User: My target is a BadM/Rrf2 family transcriptional regulator from Caulobacterales.

Target sequence: MSESQRFPTAVHALVYLAHSKATPHQPVRSVELACSVNASHVGVRRVTARLVKAGLIGSQDGRKGGAWLRADPERITLDQVLEAVAGPVRLGATPPSWADEPAGSLGTAIVAAIAQAEAAMLQRLSKISIADLVDATRPDGS

Starting minibinder: SIREEAERILRAFERLRREGKVNEYLEQLVEAFEEAVERADGEEEERAVRSLGRHISRLLDEAEQ

The two are predicted to dock like this:
């Protein structure tokens, strides 16, 4: 699974968990999640591990193990999901020295433009919850 | 068998699709289910595919209502 696929895969998995109403007593196994998103089991395990680390899902090991949402779908926003599964560089790494260039230089302008674009993306994603996506994918159209 | 269970689910899906009662999410999920049925190897994977099938059946019931 490429790094570019982690965010949409994570969102799909969270929506599936919400629709399934998974709980610690009736969790969804990682193999089932992989089937549901048509992704490799290894790739899904990496994504779920990041979601666990971020506190967005719970999981347990063993024969009756699996995953469930740790928070209300209304409280899980897409910026939280992106932060959980994306690395620190989303538009590209710039040389560290560019941030230290004088004001008005090309290096500082590029660093600032990238930071502003990433902030705008996170701000937009913060307005969309997993619950919004569950509502948009509800089979009965309500 | 898993294939017989899948056939029942797929027939229900196709009926509701013809009635215009399925959305793109459900279409994508059923497509993933069909591929999972074809690839399932061993008891653990078959159990996972059956669980996915049961979840799809619940969504189909909601779509019918």
């Amino acid at each position: 699974m490429s790094e570019s696929q982690r965010f949409p895969t994570a969102v799909h998995a969270l929506v599936y968990l919400a629709h399934s109403k998974a709980t610690p007593h009736q969790p969804v196994r990682s193999v089932e999640l992989a089937c549901s998103v048509n992704a490799s089991h290894v790739g899904v395990r990496r994504v779920t591990a990041r979601l666990v680390k971020a506190g967005l899902i719970g999981s347990q090991d063993g024969r009756k193990g699996g995953a469930w949402l740790r928070a209300d779908p209304e409280r899980i926003t897409l910026d939280q999901v992106l932060e959980a599964v994306a690395g620190p560089v989303r538009l590209g790494a710039t040389p560290p020295s560019w941030a230290d260039e004088p004001a008005g230089s090309l290096g500082t302008a590029i660093v600032a433009a990238i930071a502003q674009a990433e902030a705008a993306m996170l701000q937009r994603l913060s307005k969309i919850s997993i619950a919004d996506l569950v509502d948009a994918t509800r089979p009965d159209g309500s | 068998s898993i294939r017989e269970e899948a056939e029942r689910i797929l027939r229900a899906f196709e009926r509701l699709r013809r009635e215009g009662k399925v959305n793109e999410y459900l279409e994508q999920l059923v497509e993933a289910f069909e591929e999972a049925v074809e690839r399932a190897d061993g008891e653990e994977e078959e159990r996972a595919v059956r669980s996915l099938g049961r979840h799809i059946s619940r969504l189909l019931d909601e779509a019918e209502q």

How does this design sit on the target?

Advisor: The binder uses its second and third helices. On helix 2, Y25 rests against target V15, H19 and T137, and L29 against target Y16 and S36. On helix 3, L52 meets target Y16, C35 and S36, while L59, E62 and A63 gather around P139 in a target loop. All structures and outcomes here are predicted, and none is measured.

User: The first candidate is R39L+S51R. What happens?

Advisor: R39 on helix 2 hydrogen-bonds to target N38, and S51 on helix 3 to target E32. The calculation disfavors the pair. Both bonds disappear, and R51 lies against E32 near target R29, where like charges probably add to the cost.

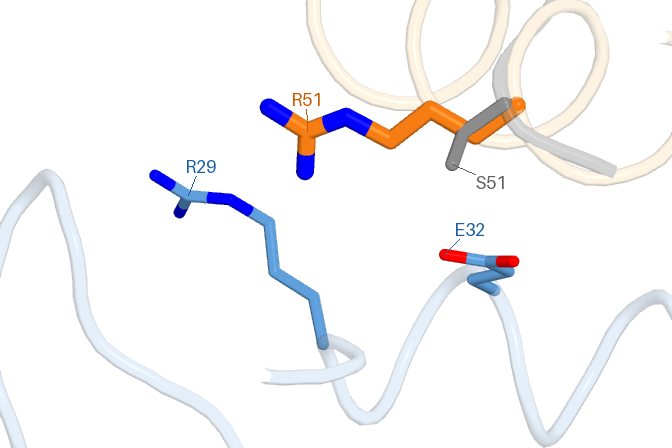
S51R is shown with target R29 and E32, with the old side chain gray, the new one orange and target residues blue. Throughout, dashed lines are the polar contacts of just the one model drawn; the discussion ignores those that don't recur across predictions.

User: What about E62D+A63S?

Advisor: Both original residues touch target P139. This candidate is strongly disfavored. D62 has no stable contact, S63 only grazes target P139 and D140, and binder R39 loses its hydrogen bond. Short polar side chains probably cover the proline ring poorly.

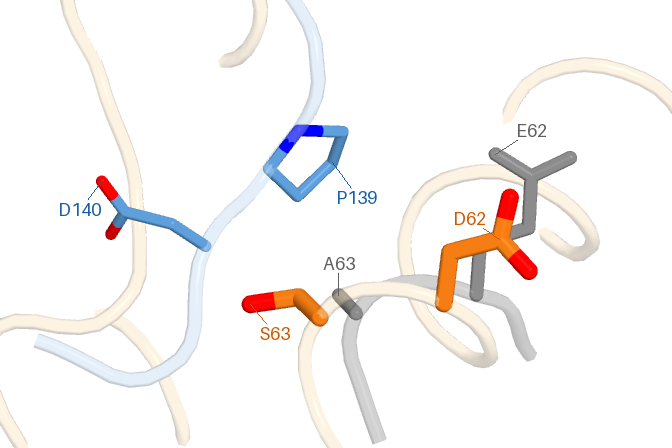
E62D+A63S is shown with target P139 and D140.

User: And E35F+E62L?

Advisor: E35 on helix 2 hydrogen-bonds to target N38, while E62 lies against target P139. The calculation favors this candidate, making it the best design so far. F35 rests on N38 and L62 on P139, although binder R39 loses its bond to N38. Leucine plausibly suits the nonpolar ring better than glutamate, but either replacement could supply the gain.

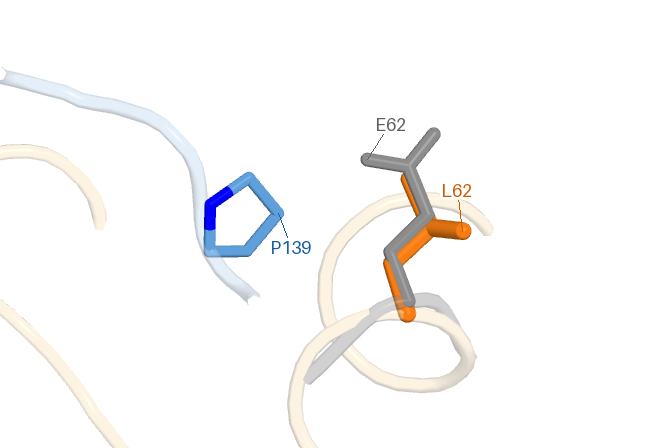
E62L is shown with target P139.

User: With those carried forward, what does A36T+L52I do?

Advisor: A36 on helix 2 touches target C35, and L52 spans target Y16, C35 and S36. The pair is heavily disfavored. T36 still touches C35, but I52 meets target E32 and C35, leaving Y16 and S36. Binder Y25, A32 and L62 also lose contacts, so branching near the backbone may shift how the helices sit.

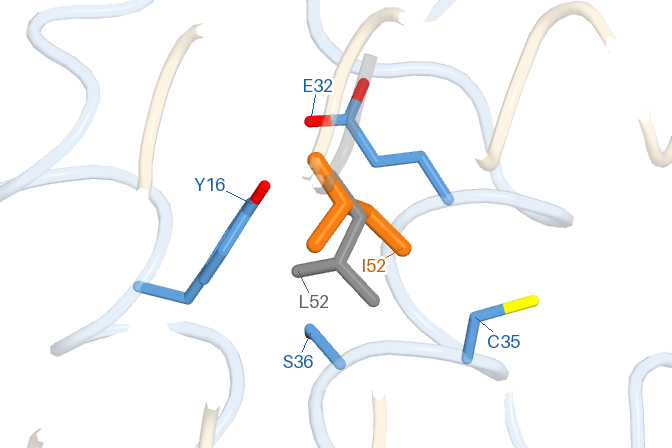
L52I is shown with target Y16, E32, C35 and S36.

User: How does N23Q+Y25M fare?

Advisor: N23, in a binder loop, hydrogen-bonds to the backbone of target T137 and R138. Y25 lies against target V15, H19 and T137. The calculation strongly disfavors the change and finds no reliable placement. Asparagine's reach or tyrosine's broad ring may be needed.

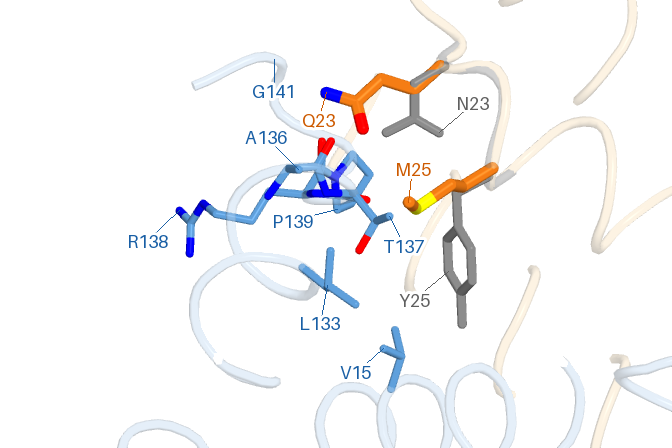
N23Q+Y25M is overlaid on the earlier pose, near target V15, T137 and R138.

User: What about L29F+L52V?

Advisor: Both leucines touch target Y16 and S36, and L52 also reaches target C35. This is disfavored by a wide margin, with the binding arrangement uncertain. Phenylalanine might crowd the shared patch, or valine might underfill it.

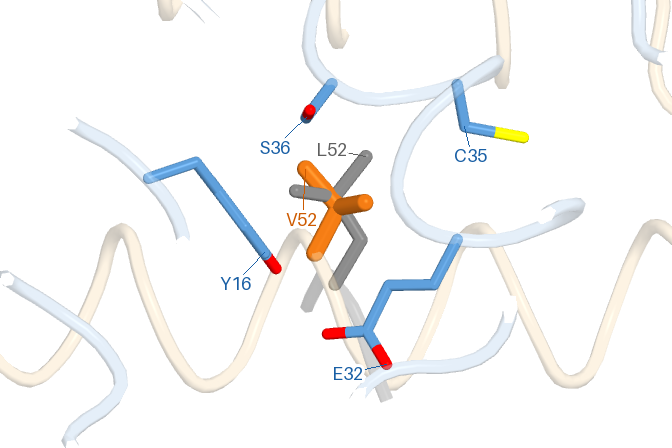
L52V is shown with target Y16, E32, C35 and S36.

User: And L29Q+H55N?

Advisor: L29 touches target Y16 and S36, while H55 on helix 3 meets target Y16, H19 and S20. The pair is favored by the calculation and joins the best design so far. Q29 hydrogen-bonds to both the backbone and side chain of S36, and N55 keeps Y16 and S20. Binder N23 gains contact with target P139, and binder L59 with target H19. Giving the serine a polar partner plausibly helps, though neither replacement is tested alone.

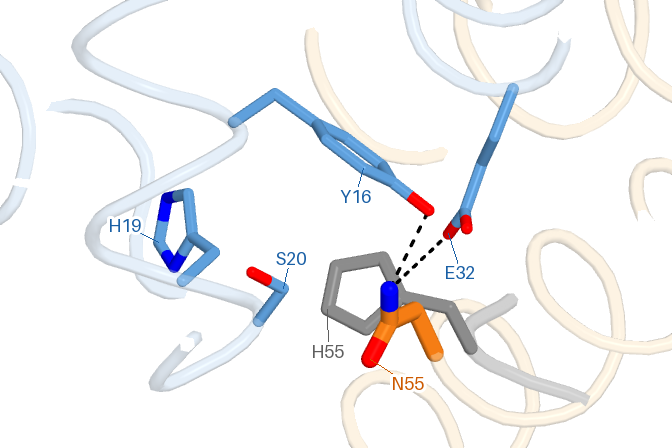
H55N is shown with target Y16, H19, S20 and E32.

User: Building on that design, what does Q29A+E45K do?

Advisor: Q29 bonds to target S36, while E45 on helix 3 only brushes target V31. The calculation strongly disfavors this candidate and cannot place it confidently. Alanine cannot make glutamine's side-chain bonds, a likely cost, though the charge reversal may also matter.

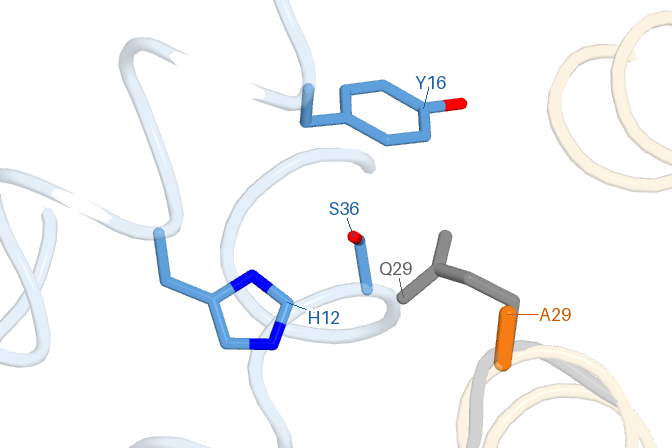
Q29A is overlaid on the earlier pose, near target H12, Y16 and S36.

User: What about E45I+L62H?

Advisor: E45 skims target V31, and L62 now covers target P139 and D140. The result is heavily disfavored, with no dependable pose. Histidine may be a poorer partner for proline than leucine, but there are no contacts to confirm that.

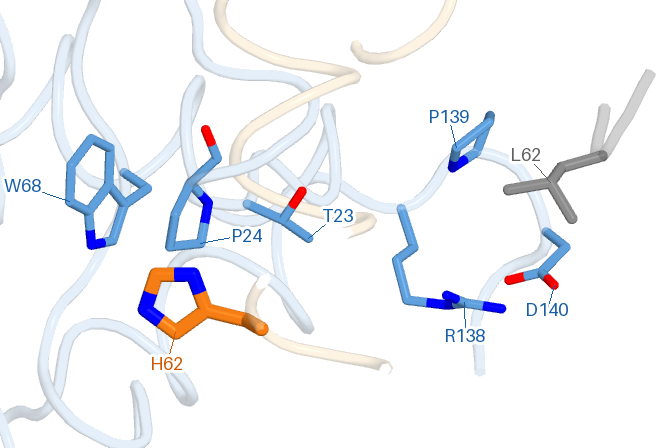
L62H is overlaid on the earlier pose, near target R138, P139 and D140.

User: How does A48K+L59A fare?

Advisor: A48 on helix 3 sits against target V31 and E32, and L59 bridges target H19 and P139. The calculation sharply disfavors the pair, leaving its position unresolved. Lysine may be too large for its site, while alanine may be too short to bridge.

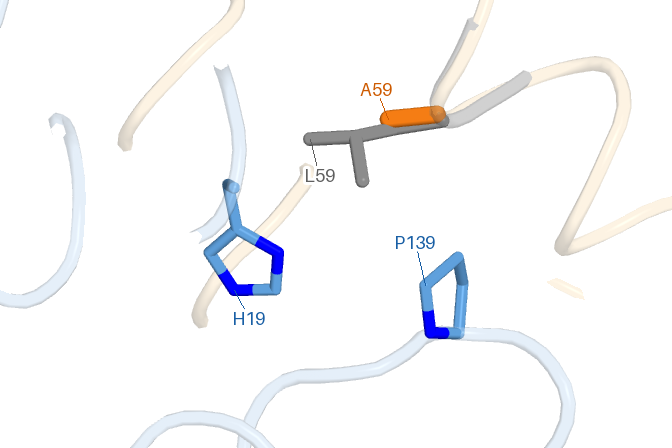
L59A is overlaid on the earlier pose, near target H19 and P139.

User: And Q28H+S51V?

Advisor: Q28 on helix 2 hydrogen-bonds to target H12 and the backbone of target S36, while S51 bonds to target E32. This candidate is strongly disfavored and has no trustworthy placement. Valine lacks serine's hydroxyl and histidine differs in shape from glutamine, so both sites may lose bonds.

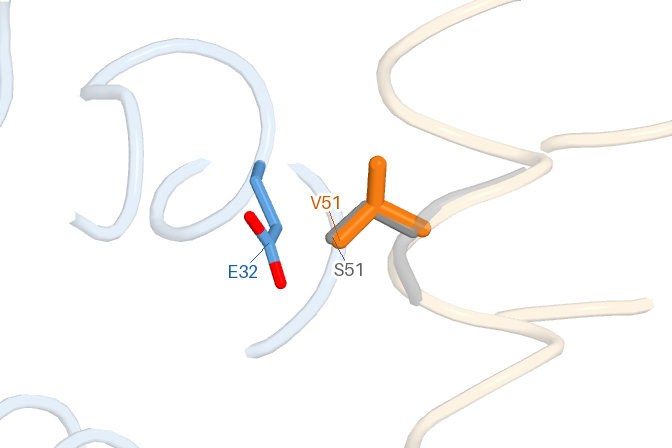
S51V is shown with target E32.

User: What happens with N23L+L62H?

Advisor: N23 bonds to the backbone of target T137 and R138 and touches target P139, while L62 covers P139 and D140. The calculation heavily disfavors the change. L23 merely rests on R138, H62 hardly reaches P139, and binder L59 leaves that proline. A looser hold on the loop probably outweighs a new bond from binder Q29 to target H12.

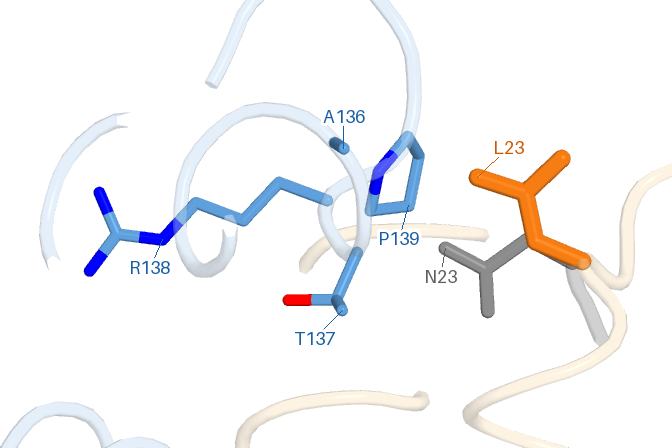
N23L is shown with target A136, T137, R138 and P139.

User: What about L52D+L59M?

Advisor: L52 lies on target Y16, C35 and S36, and L59 on target H19 and P139. This is disfavored by a large margin, and no clear pose emerges. Burying aspartate's charge near target E32 is a plausible cause, though methionine could contribute.

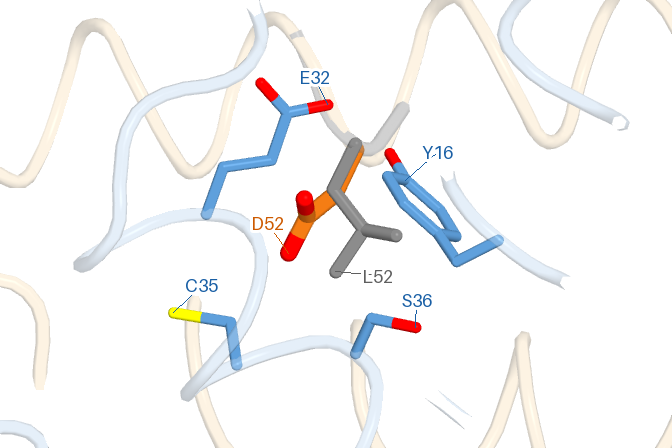
L52D is overlaid on the earlier pose, near target Y16, E32, C35 and S36.

User: And L26H+L52Y?

Advisor: L26 on helix 2 just grazes target P139, while L52 occupies the patch beside target Y16. The calculation strongly disfavors the pair and gives no reliable complex. Tyrosine may be too bulky, or histidine may disturb the binder's own packing.

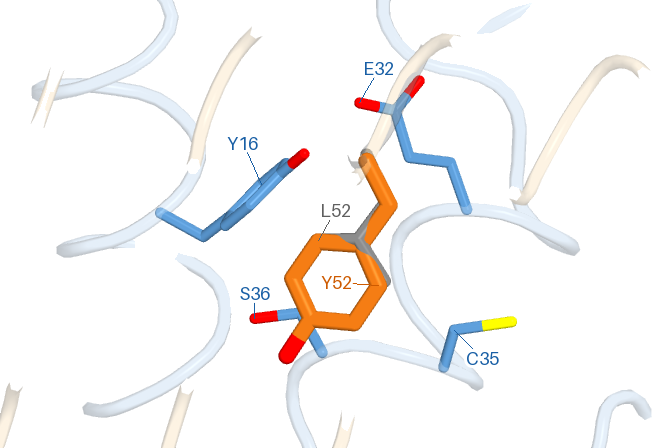
L52Y is shown with target Y16, E32, C35 and S36.

User: How does Y25H+Q29N fare?

Advisor: Y25 touches target V15, H19 and T137, and Q29 bonds to target S36. The candidate is heavily disfavored, with its placement in doubt. Both new side chains are smaller relatives of the originals and may fall short of their partners.

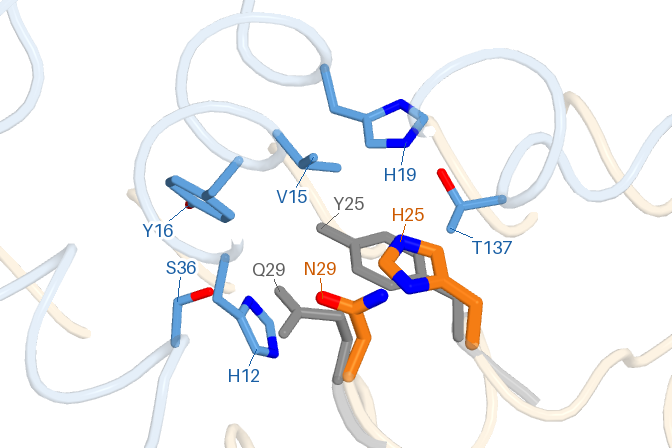
Y25H+Q29N is overlaid on the earlier pose, near target V15, H19, S36 and T137.

User: What does A48R+A63I do?

Advisor: A48 meets target V31 and E32, and A63 meets target P139. The calculation sharply disfavors this pair and settles on no convincing pose. One or both sites may lack room for a large side chain.

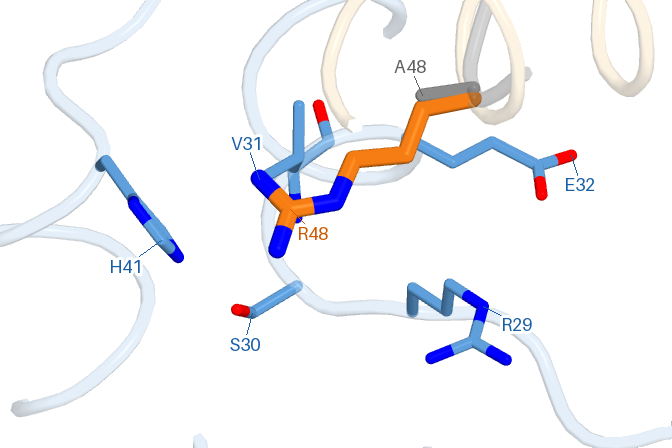
A48R is overlaid on the earlier pose, near target R29, V31 and E32.

User: What about V49A+L62K?

Advisor: V49 on helix 3 lightly touches target C35, and L62 covers target P139 and D140. The change is strongly disfavored. A49 has no lasting contact, and K62 approaches target K21, suggesting repulsion. Binder Q29 gains a bond to target H12, but binder N23 leaves P139 and binder S51 loses its bond to target E32.

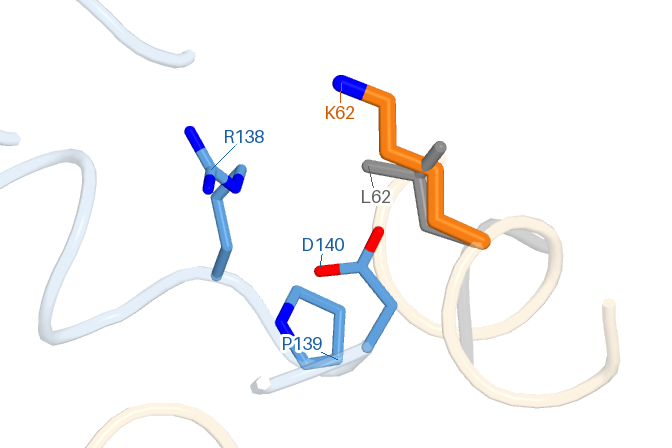
L62K is shown with target R138, P139 and D140.

User: And N23W+L62D?

Advisor: N23 bonds to the backbone of target T137 and R138, and both original residues touch target P139. The calculation disfavors this by a wide margin. W23 lies along all three, keeping only the T137 bond, and binder R58 gains a bond to the backbone of target S20. However, D62 has no stable contact, and binder L59 and A63 leave P139, which probably costs more.

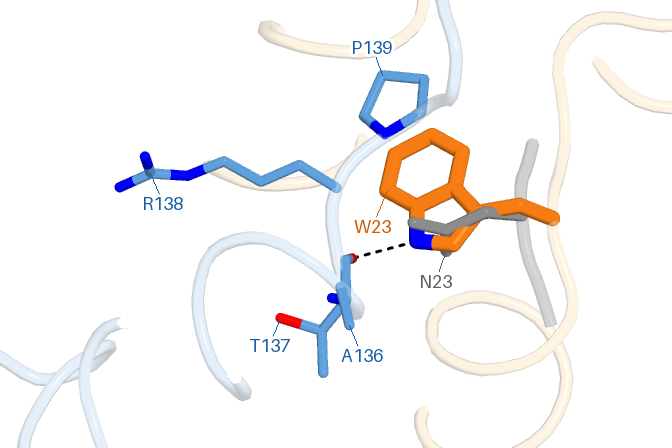
N23W is shown with target A136, T137, R138 and P139.

User: What happens with L52N+L59I?

Advisor: L52 touches target Y16, C35 and S36, while L59 spans target H19 and P139. This candidate is heavily disfavored. N52 hydrogen-bonds to Y16 and, through its backbone, to target E32. Binder I59 and N55 touch H19, but neither I59 nor binder L62 holds P139. The new bonds apparently fail to repay the lost nonpolar packing.

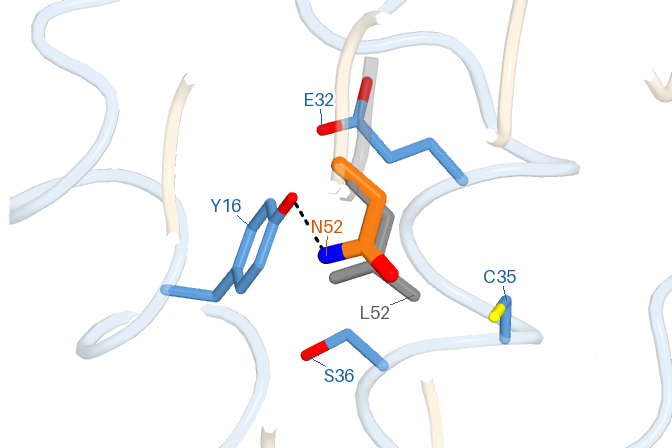
L52N is shown with target Y16, E32, C35 and S36.

User: Which design is best overall?

Advisor: It is the one carrying L29Q+E35F+H55N+E62L. The calculation strongly favors it over the start and models its interface with confidence.

Final sequence: SIREEAERILRAFERLRREGKVNEYLEQQVEAFEFAVERADGEEEERAVRSLGRNISRLLDLAEQ

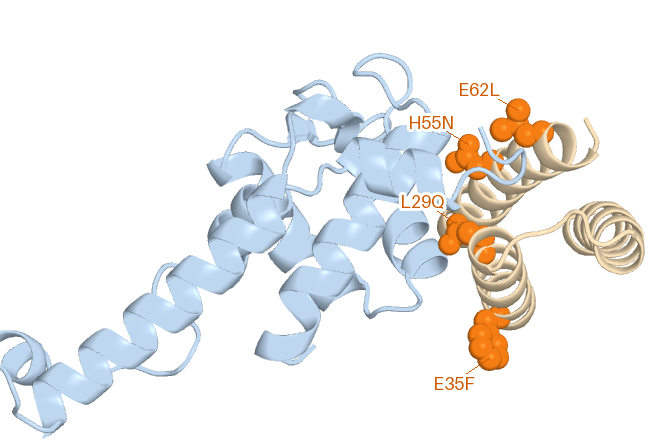
The final complex is shown with the target pale blue, the binder pale orange and the side chains that differ from the start as orange spheres.

User: What does this target want from a binder?

Advisor: The replacements come in pairs, so preferences at single positions are inferences. Against the target's helices, the predictions favor leucine at binder position 52, tyrosine at 25 and a small residue such as alanine at 48. Around target P139, they favor nonpolar cover from binder L59, L62 and A63.

They also favor polar groups with suitable reach: binder N23 for the target loop's backbone, Q28 for target H12 and S36, Q29 for target S36, and S51 for target E32. Binder F35 and N55 belong to favored pairs, though their own contributions are unknown.

The predictions argue against reshaping binder L52, shortening Y25 or Q29, putting charged or polar residues at 62, and placing long positive side chains at 48 or 51. Extra hydrogen bonds are not expected to help if they come at the price of uncovering target P139.